# Tuning a nanobody against ApaG

The surface this nanobody covers on ApaG, a protein from Portibacter, is made mostly of beta strands. Greasy side chains lie among small polar ones and several glutamates, with a little loop from near the N-terminus alongside.

The target sequence, which may be one domain of the protein: MSRFLIPDIVVKPKARYEQMHSFPHLSKFVHSYHIKIENQSEMVVQLISRHWFIVNGFGEVREVEGVGVIGKQPVIGPGEFYEYDSWSPINTEIGKMYGSFTMLNVGENQIFEVEVPEFKLNADHIAN

The starting nanobody: QVKLEESGGGLVQAGGSLRLSCAASERNLDIRLAAWFRQAPGAEREFVAVIRWSTGSGYYADSVKGRFTISRDNAKVTVYLQMNNLKREDTAVYFCAVLVLLSGGSLGNTKDYWGQGTQVTVSS

Backbone model:
């Protein structure tokens, strides 16, 4: 348990290599990813912004940030969840992605961050 | 121990501008986020803007988008709110807050600090 009353938000990422949209000859390896954001707290929260770190097989890091997710800033009630899909291209067969969401505890006027656990962006032939 | 001092409030005519400042008393804080909230008379405190300290990227409540800009000066450990095209409904006490990562902690190990508030009054 945190020292402070931070809402318990659990983020579950899952990625899939998109062979039909990837061009390995051009060093383009596209992944889709599914994000499930579960509000396991008794509080109402709102997603304000996203912050991603995308790491390729050479260890090069690309930072991506912006308002909300997929054009939305969802409000997630107690015991509820929000899910969405998005895409990430990388220039290597192996990579990974991690990050955070900036969130607002609406009723308590509290800003906080939620960690998105690291997940792999590996092309299918690597995953086998 | 960490104290936040807001300044820059006051009386301004509708359509005018103000710049609020919020300076931290200590240096070497691992600030993750800084934010402005406001509370109008008889209302609940509401979110105005937040800035990610590392990148300087700001994010805004719908009611202030395009009119307000949050920024920060890392060296001065100060967050700002530039308020343009002010309206009567912007009248409120404005509070700054910072979210500090406690040493050795994860993102769940943070502490927020709040300023005392500065009055902004927009006359018609």
């Amino acid at each position: 348990m945190s020292r402070f009353l931070i809402p318990d938000i659990v983020v579950k990422p899952k990625a899939r290599y998109e062979q039909m949209h990837s061009f390995p000859h051009l060093s383009k390896f596209v992944h889709s990813y599914h994000i499930k954001i579960e509000n396991q707290s008794e509080m109402v929260v709102q997603l304000i912004s996203r912050h991603w770190f995308i790491v390729n097989g050479f260890g090069e890091v690309r930072e991506v940030e912006g308002v909300g997710v997929i054009g939305k800033q969802p409000v997630i009630g107690p015991g509820e969840f929000y899910e969405y899909d998005s895409w990430s291209p990388i220039n290597t067969e192996i990579g990974k992605m991690y990050g955070s969401f900036t969130m607002l505890n609406v009723g308590e006027n509290q800003i906080f961050e939620v960690e998105v656990p690291e997940f792999k962006l590996n092309a299918d032939h690597i995953a086998n | 121990q960490v104290k936040l001092e807001e300044s820059g409030g006051g009386l301004v005519q509708a359509g005018g501008s103000l710049r609020l400042s919020c300076a931290a008393s200590e240096r070497n804080l691992d600030i993750r986020l800084a934010a402005w909230f406001r509370q109008a008379p008889g209302a609940e405190r509401e979110f105005v803007a937040v800035i990610r300290w590392s990148t300087g990227s700001g994010y805004y409540a719908d009611s202030v988008k395009g009119r307000f800009t949050i920024s920060r000066d890392n060296a001065k450990v100060t967050v700002y709110l530039q308020m343009n095209n002010l309206k009567r409904e912007d009248t409120a006490v404005y509070f700054c807050a910072v979210l500090v990562l406690l040493s050795g902690g994860s993102l769940g190990n943070t502490k927020d600090y709040w300023g005392q508030g500065t009055q902004v009054t927009v006359s018609s």

Residues are numbered sequentially along each chain, without an antibody numbering scheme. Every structure and change in binding here is predicted rather than measured.

At the start, the binder's Leu33, Ala35, Phe37 and Val50 gather around the target's Ile111, while its CDR2 loop makes polar contacts with the target's Glu65. Each candidate mutates the best design so far, the incumbent, and is compared with it.

## 1. Leu99Gly

Leu99Gly makes predicted binding much weaker. The binder's Leu99, in CDR3, only grazes the target's Ile111, Phe112 and Glu113, and glycine makes no lasting contact. The binder's Arg52 gains a hydrogen bond to the target's Thr102.

Such light contacts hardly explain so large a drop. Glycine may leave a gap or make the loop too flexible. The starting design stays.

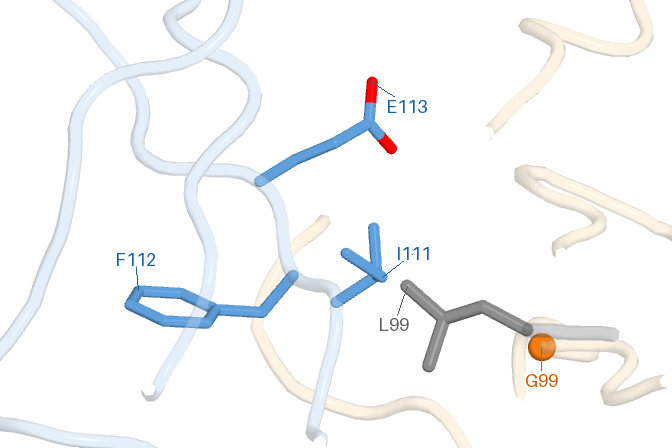
Leu99Gly beside the target's Ile111, Phe112 and Glu113, with the old side chain gray, the new one orange and target residues blue. Only one of the repeated predictions is pictured each time, with dashes for its possible hydrogen bonds; the discussion ignores those that don't recur across predictions.

## 2. Leu107Glu

Computed against the incumbent, Leu107Glu comes out negative for binding. The CDR3 leucine brushes the target's Glu115. Glutamate lies more firmly against that residue, but puts one negative charge beside another. Repulsion probably outweighs the closer fit, and leucine stays.

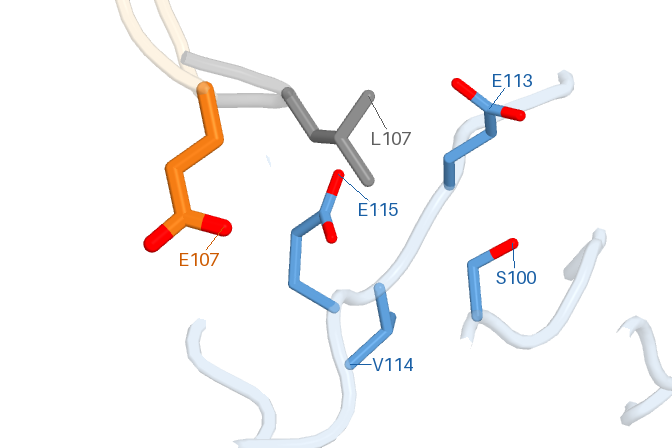
Leu107Glu with the target's Ser100, Glu113, Val114 and Glu115.

## 3. Lys111Arg and Asp112Asn

Together, Lys111Arg and Asp112Asn render the binder more potent in the prediction. Both are in CDR3. Lys111 rests on the target's Phe4, whereas arginine only skims the target's Ser2. Asp112 has no steady partner, but asparagine hydrogen-bonds to the backbone of the target's Ile111. The binder's Arg52 also gains a hydrogen bond to the target's Thr102.

An amide can donate hydrogen bonds as a charged aspartate cannot, and it sheds a negative charge near an acidic surface. That is a plausible explanation, though the two effects cannot be separated here. Both mutations enter the incumbent.

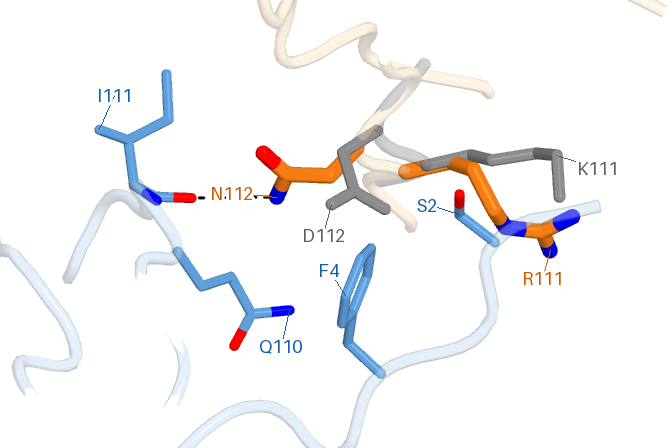
Lys111Arg and Asp112Asn with the target's Ser2, Phe4, Gln110 and Ile111.

## 4. Leu33Phe and Leu99Asn

Once Leu33Phe and Leu99Asn are made, the binder is expected to grip far more loosely than the incumbent. Leu33, in CDR1, nestles against the target's Thr102, Ile111, Phe112 and Glu113, while phenylalanine keeps only Ile111 and Phe112. Leu99 now leans on those same two residues, but asparagine just grazes Ile111.

Despite some gains elsewhere, the binder's Arg32, Ala35 and Val50 all lose packing contacts. A bulky ring may be prying the surfaces apart, but this candidate alone cannot assign blame. Neither mutation is kept.

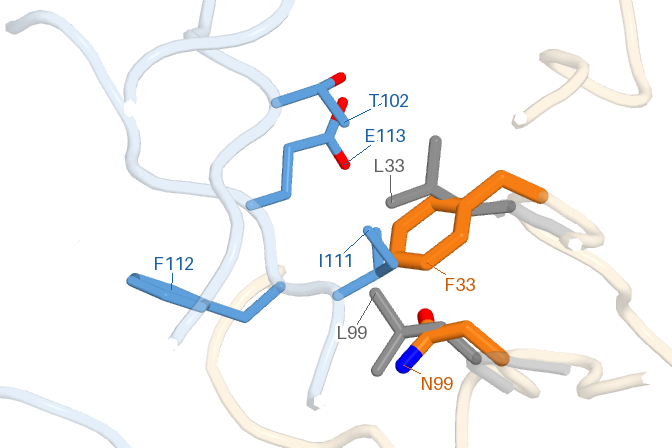
Leu33Phe and Leu99Asn with the target's Thr102, Ile111, Phe112 and Glu113.

## 5. Thr55Asn

With Thr55Asn present, the binder's modelled hold loosens. Thr55, in CDR2, both hydrogen-bonds to the target's Glu65 and presses against it. Asparagine keeps only the bond. The binder's Arg52 also trades its hydrogen bond to the target's Ser49 for a salt bridge to Glu113.

Threonine's compact, branched shape seems to offer a fit that hydrogen bonding alone cannot replace, and it stays.

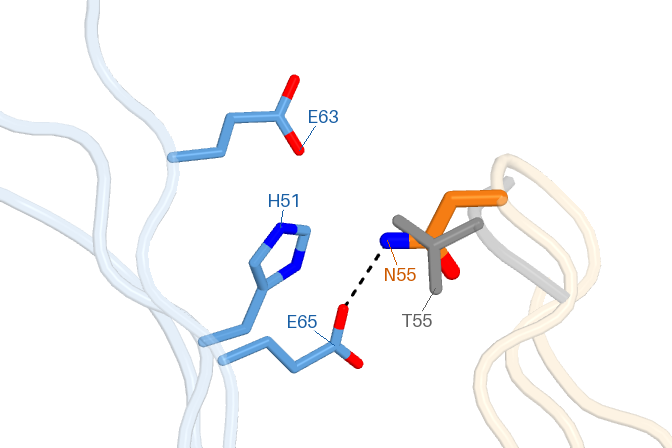
Thr55Asn with the target's His51, Glu63 and Glu65.

## 6. Tyr59His

Tyr59His makes computed binding much weaker. This CDR2 tyrosine lies across the target's Ile48, Ser49, Gly66 and Val67 and hydrogen-bonds to Glu65. The shorter histidine loses both Ile48 and that bond. Nearby, the binder's Ser57 and Arg52 lose hydrogen bonds to the target's Glu65 and Ser49, respectively.

Tyrosine probably suits the spot because its ring covers the strand surface while its hydroxyl reaches the acid. The incumbent keeps it.

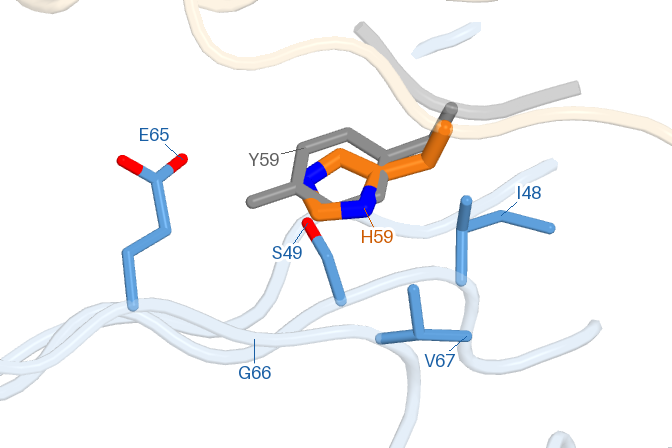
Tyr59His with the target's Ile48, Ser49, Glu65, Gly66 and Val67.

## 7. Leu99Asn

Computed on its own against the incumbent, Leu99Asn is positive for binding. Leucine sits against the target's Ile111 and Phe112. Asparagine gives up Phe112 but stays against Ile111 and adds a hydrogen bond to its backbone.

A side chain of similar size that can also satisfy a strand's backbone appears to beat a purely greasy one. This design becomes the incumbent. It differs from candidate 4 only at position 33, which points to phenylalanine as the problem there.

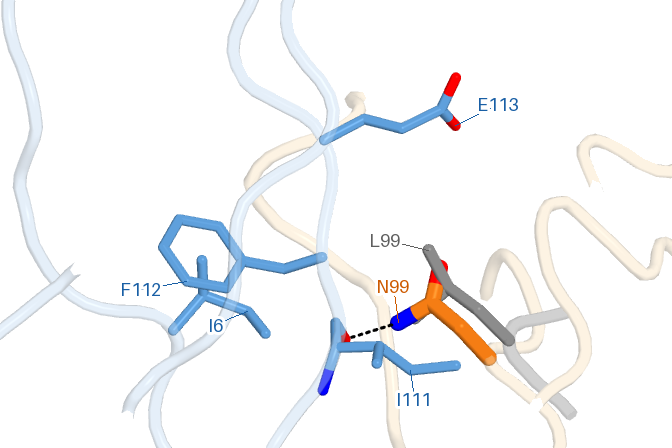
Leu99Asn with the target's Ile6, Ile111, Phe112 and Glu113.

## 8. Ser57Lys

Ser57Lys leaves the binder neither more nor less potent in the prediction. The CDR2 serine hydrogen-bonds to the target's Glu65. Lysine lies against that glutamate without forming the salt bridge its charge might suggest. The binder's Tyr59 settles closer to Glu65 too, while Arg52 loses its bond to the target's Ser49. These exchanges seem to cancel, and serine stays.

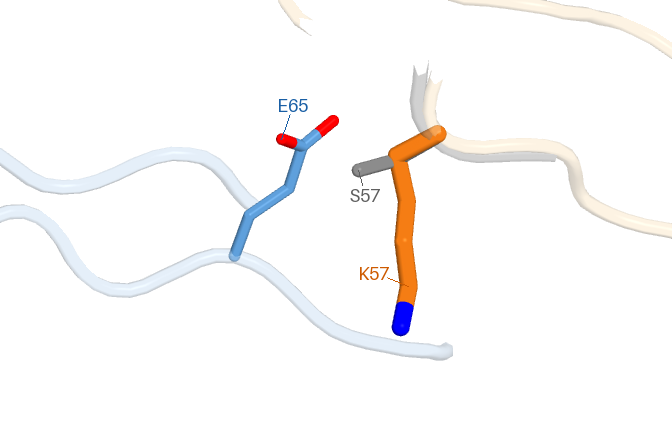
Ser57Lys beside the target's Glu65.

## 9. Gly108Pro

Once Gly108Pro is made, the binder is expected to grip about as tightly as the incumbent. Gly108, in CDR3, has only a glancing contact with the target's Ile6, and proline adds an equally faint one with Glu113. The loop apparently tolerates a stiffer residue here without benefiting, so the mutation is not kept.

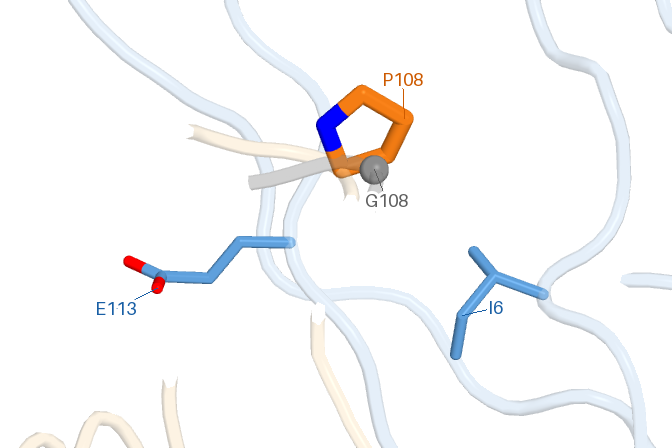
Gly108Pro with the target's Ile6 and Glu113.

## 10. Leu33Met

Provided Leu33Met is present, the predicted hold loosens. Methionine reaches the same target residues as leucine: Thr102, Ile111, Phe112 and Glu113. The losses are elsewhere, as the binder's Arg32 stops packing against the target's Glu113 and Arg52 drops its bond to the target's Ser49.

Methionine's own contacts do not explain the result, though a flexible, unbranched chain may brace its neighbours less well. Leucine stays.

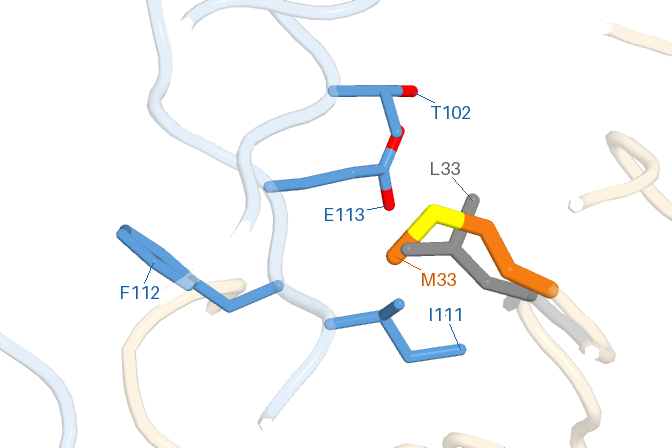
Leu33Met with the target's Thr102, Ile111, Phe112 and Glu113.

## 11. Leu33Gln

Leu33Gln makes predicted binding far weaker. The complex no longer settles into a trustworthy arrangement, so glutamine's contacts cannot be read. Leucine occupies a largely greasy spot by the target's Ile111 and Phe112, and burying a polar amide there could be costly, but that remains conjecture. The incumbent stands.

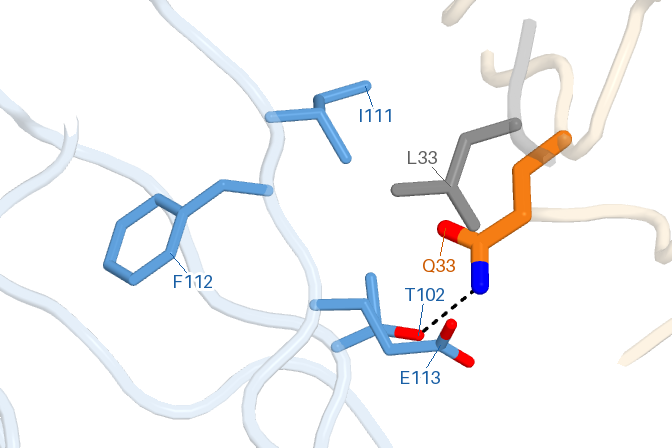
Leu33Gln, in an uncertain pose, with the target's Thr102, Ile111, Phe112 and Glu113.

## 12. Arg111Met and Asn112Glu

Computed against the incumbent, Arg111Met with Asn112Glu is strongly negative for binding. The binder's Arg111 just brushes the target's Phe4, while methionine lies against the target's Gln110 and Ile111 and makes a backbone hydrogen bond with Gln110. Asn112 rests on Gln110 and bonds to Ile111's backbone, but glutamate finds no stable partner.

The whole binder shifts. Its framework gains backbone hydrogen bonds to the target's Asn109, while its Leu33 comes away from the target's Thr102, Ile111 and Phe112. Losing that packing probably outweighs the gains. Either mutation could be responsible, and both are dropped.

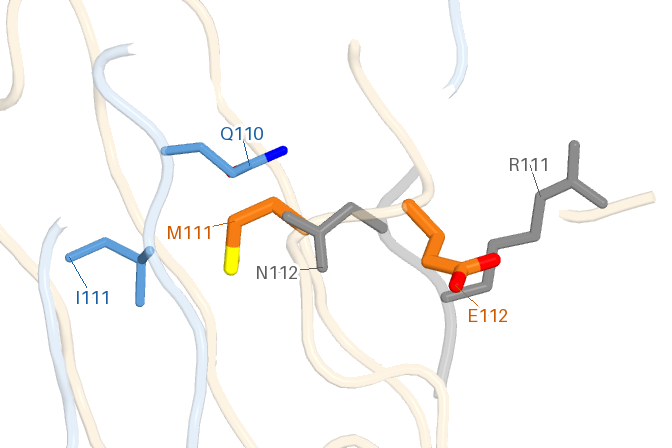
Arg111Met and Asn112Glu with the target's Gln110 and Ile111, the old binder overlaid on the new pose.

## 13. Asn112Gly

Asn112Gly renders the binder less potent in the model. Without the asparagine side chain, the contact with the target's Gln110 and the hydrogen bond to Ile111's backbone both vanish, leaving a faint touch on the target's Ser2. This single mutation suggests that the amide contributes in its own right, and Asn112 stays.

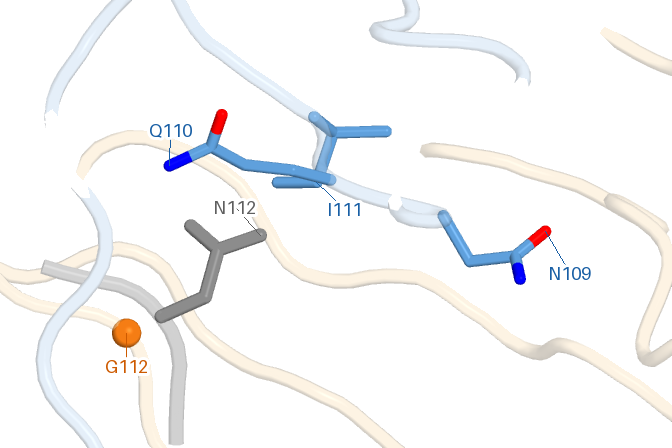
Asn112Gly with the target's Asn109, Gln110 and Ile111.

## 14. Leu33Asn

Once Leu33Asn is made, the binder is predicted to grip far more loosely than the incumbent. Asparagine still meets the target's Ile111 and hydrogen-bonds to Glu113, but lacks leucine's contacts with Thr102 and Phe112. The binder's Val50 and Arg52 lose their contacts with Thr102 as well.

The swap that helps at position 99 hurts here, probably because a hydrogen bond cannot make up for a snug hydrophobic fit. Leucine remains.

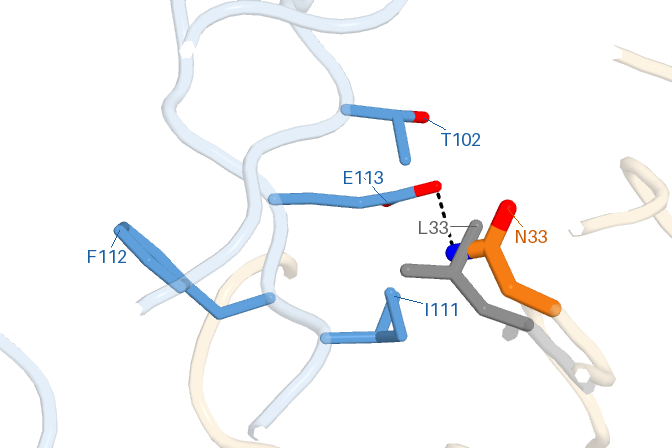
Leu33Asn with the target's Thr102, Ile111, Phe112 and Glu113.

## 15. Ser57Gly

With Ser57Gly present, the computed hold stays about the same. Serine's hydrogen bond to the target's Glu65 gives way to a passing touch, and the binder's Arg111 comes to rest on the target's Phe4. As with lysine, the bond seems dispensable, perhaps because other CDR2 residues already engage Glu65. The incumbent is unchanged.

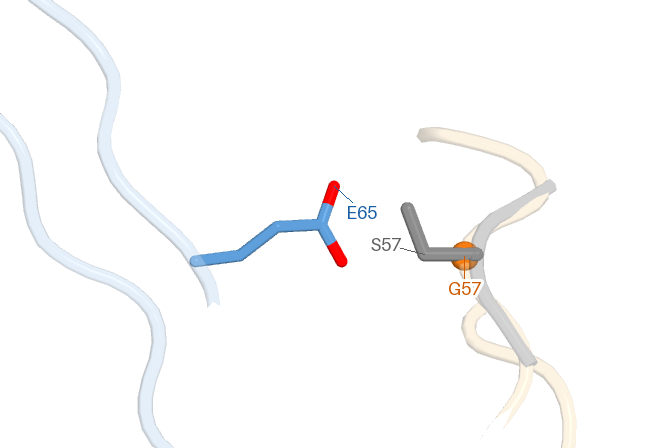
Ser57Gly beside the target's Glu65.

## The final design

The best design is candidate 7, carrying Leu99Asn, Lys111Arg and Asp112Asn, all in CDR3. It is predicted to bind far better than the start, with a confidently modelled interface.

Its sequence: QVKLEESGGGLVQAGGSLRLSCAASERNLDIRLAAWFRQAPGAEREFVAVIRWSTGSGYYADSVKGRFTISRDNAKVTVYLQMNNLKREDTAVYFCAVNVLLSGGSLGNTRNYWGQGTQVTVSS

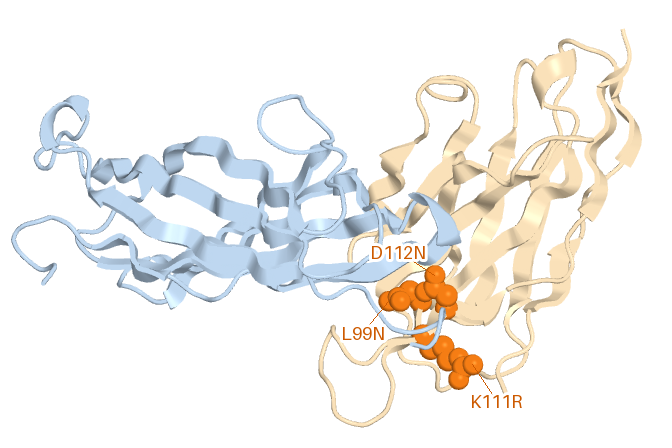
The final complex, with the target pale blue, the binder pale orange and side chains that differ from the start as orange spheres.

## What this target wants

The predictions favor hydrophobic packing around the target's Ile111, with leucine at binder position 33. Aromatic, unbranched and polar replacements all fare worse. The binder's Ala35, Phe37 and Val50 complete this cluster but go untested. Ile111's backbone also offers hydrogen bonds, which asparagines at binder positions 99 and 112 take up.

Around the target's Glu65, the predictions favor Tyr59 for its ring and hydroxyl, and Thr55 for its close fit and hydrogen bond. The binder's Arg52 and Arg32, also untested, form salt bridges with the target's Glu65 and Glu113, respectively. Binder positions 57 and 108 tolerate the substitutions tried.

The predictions argue against glycine at binder positions 99 and 112, an acid at position 107 facing the target's Glu115, and any new contact that comes at the price of Leu33's packing.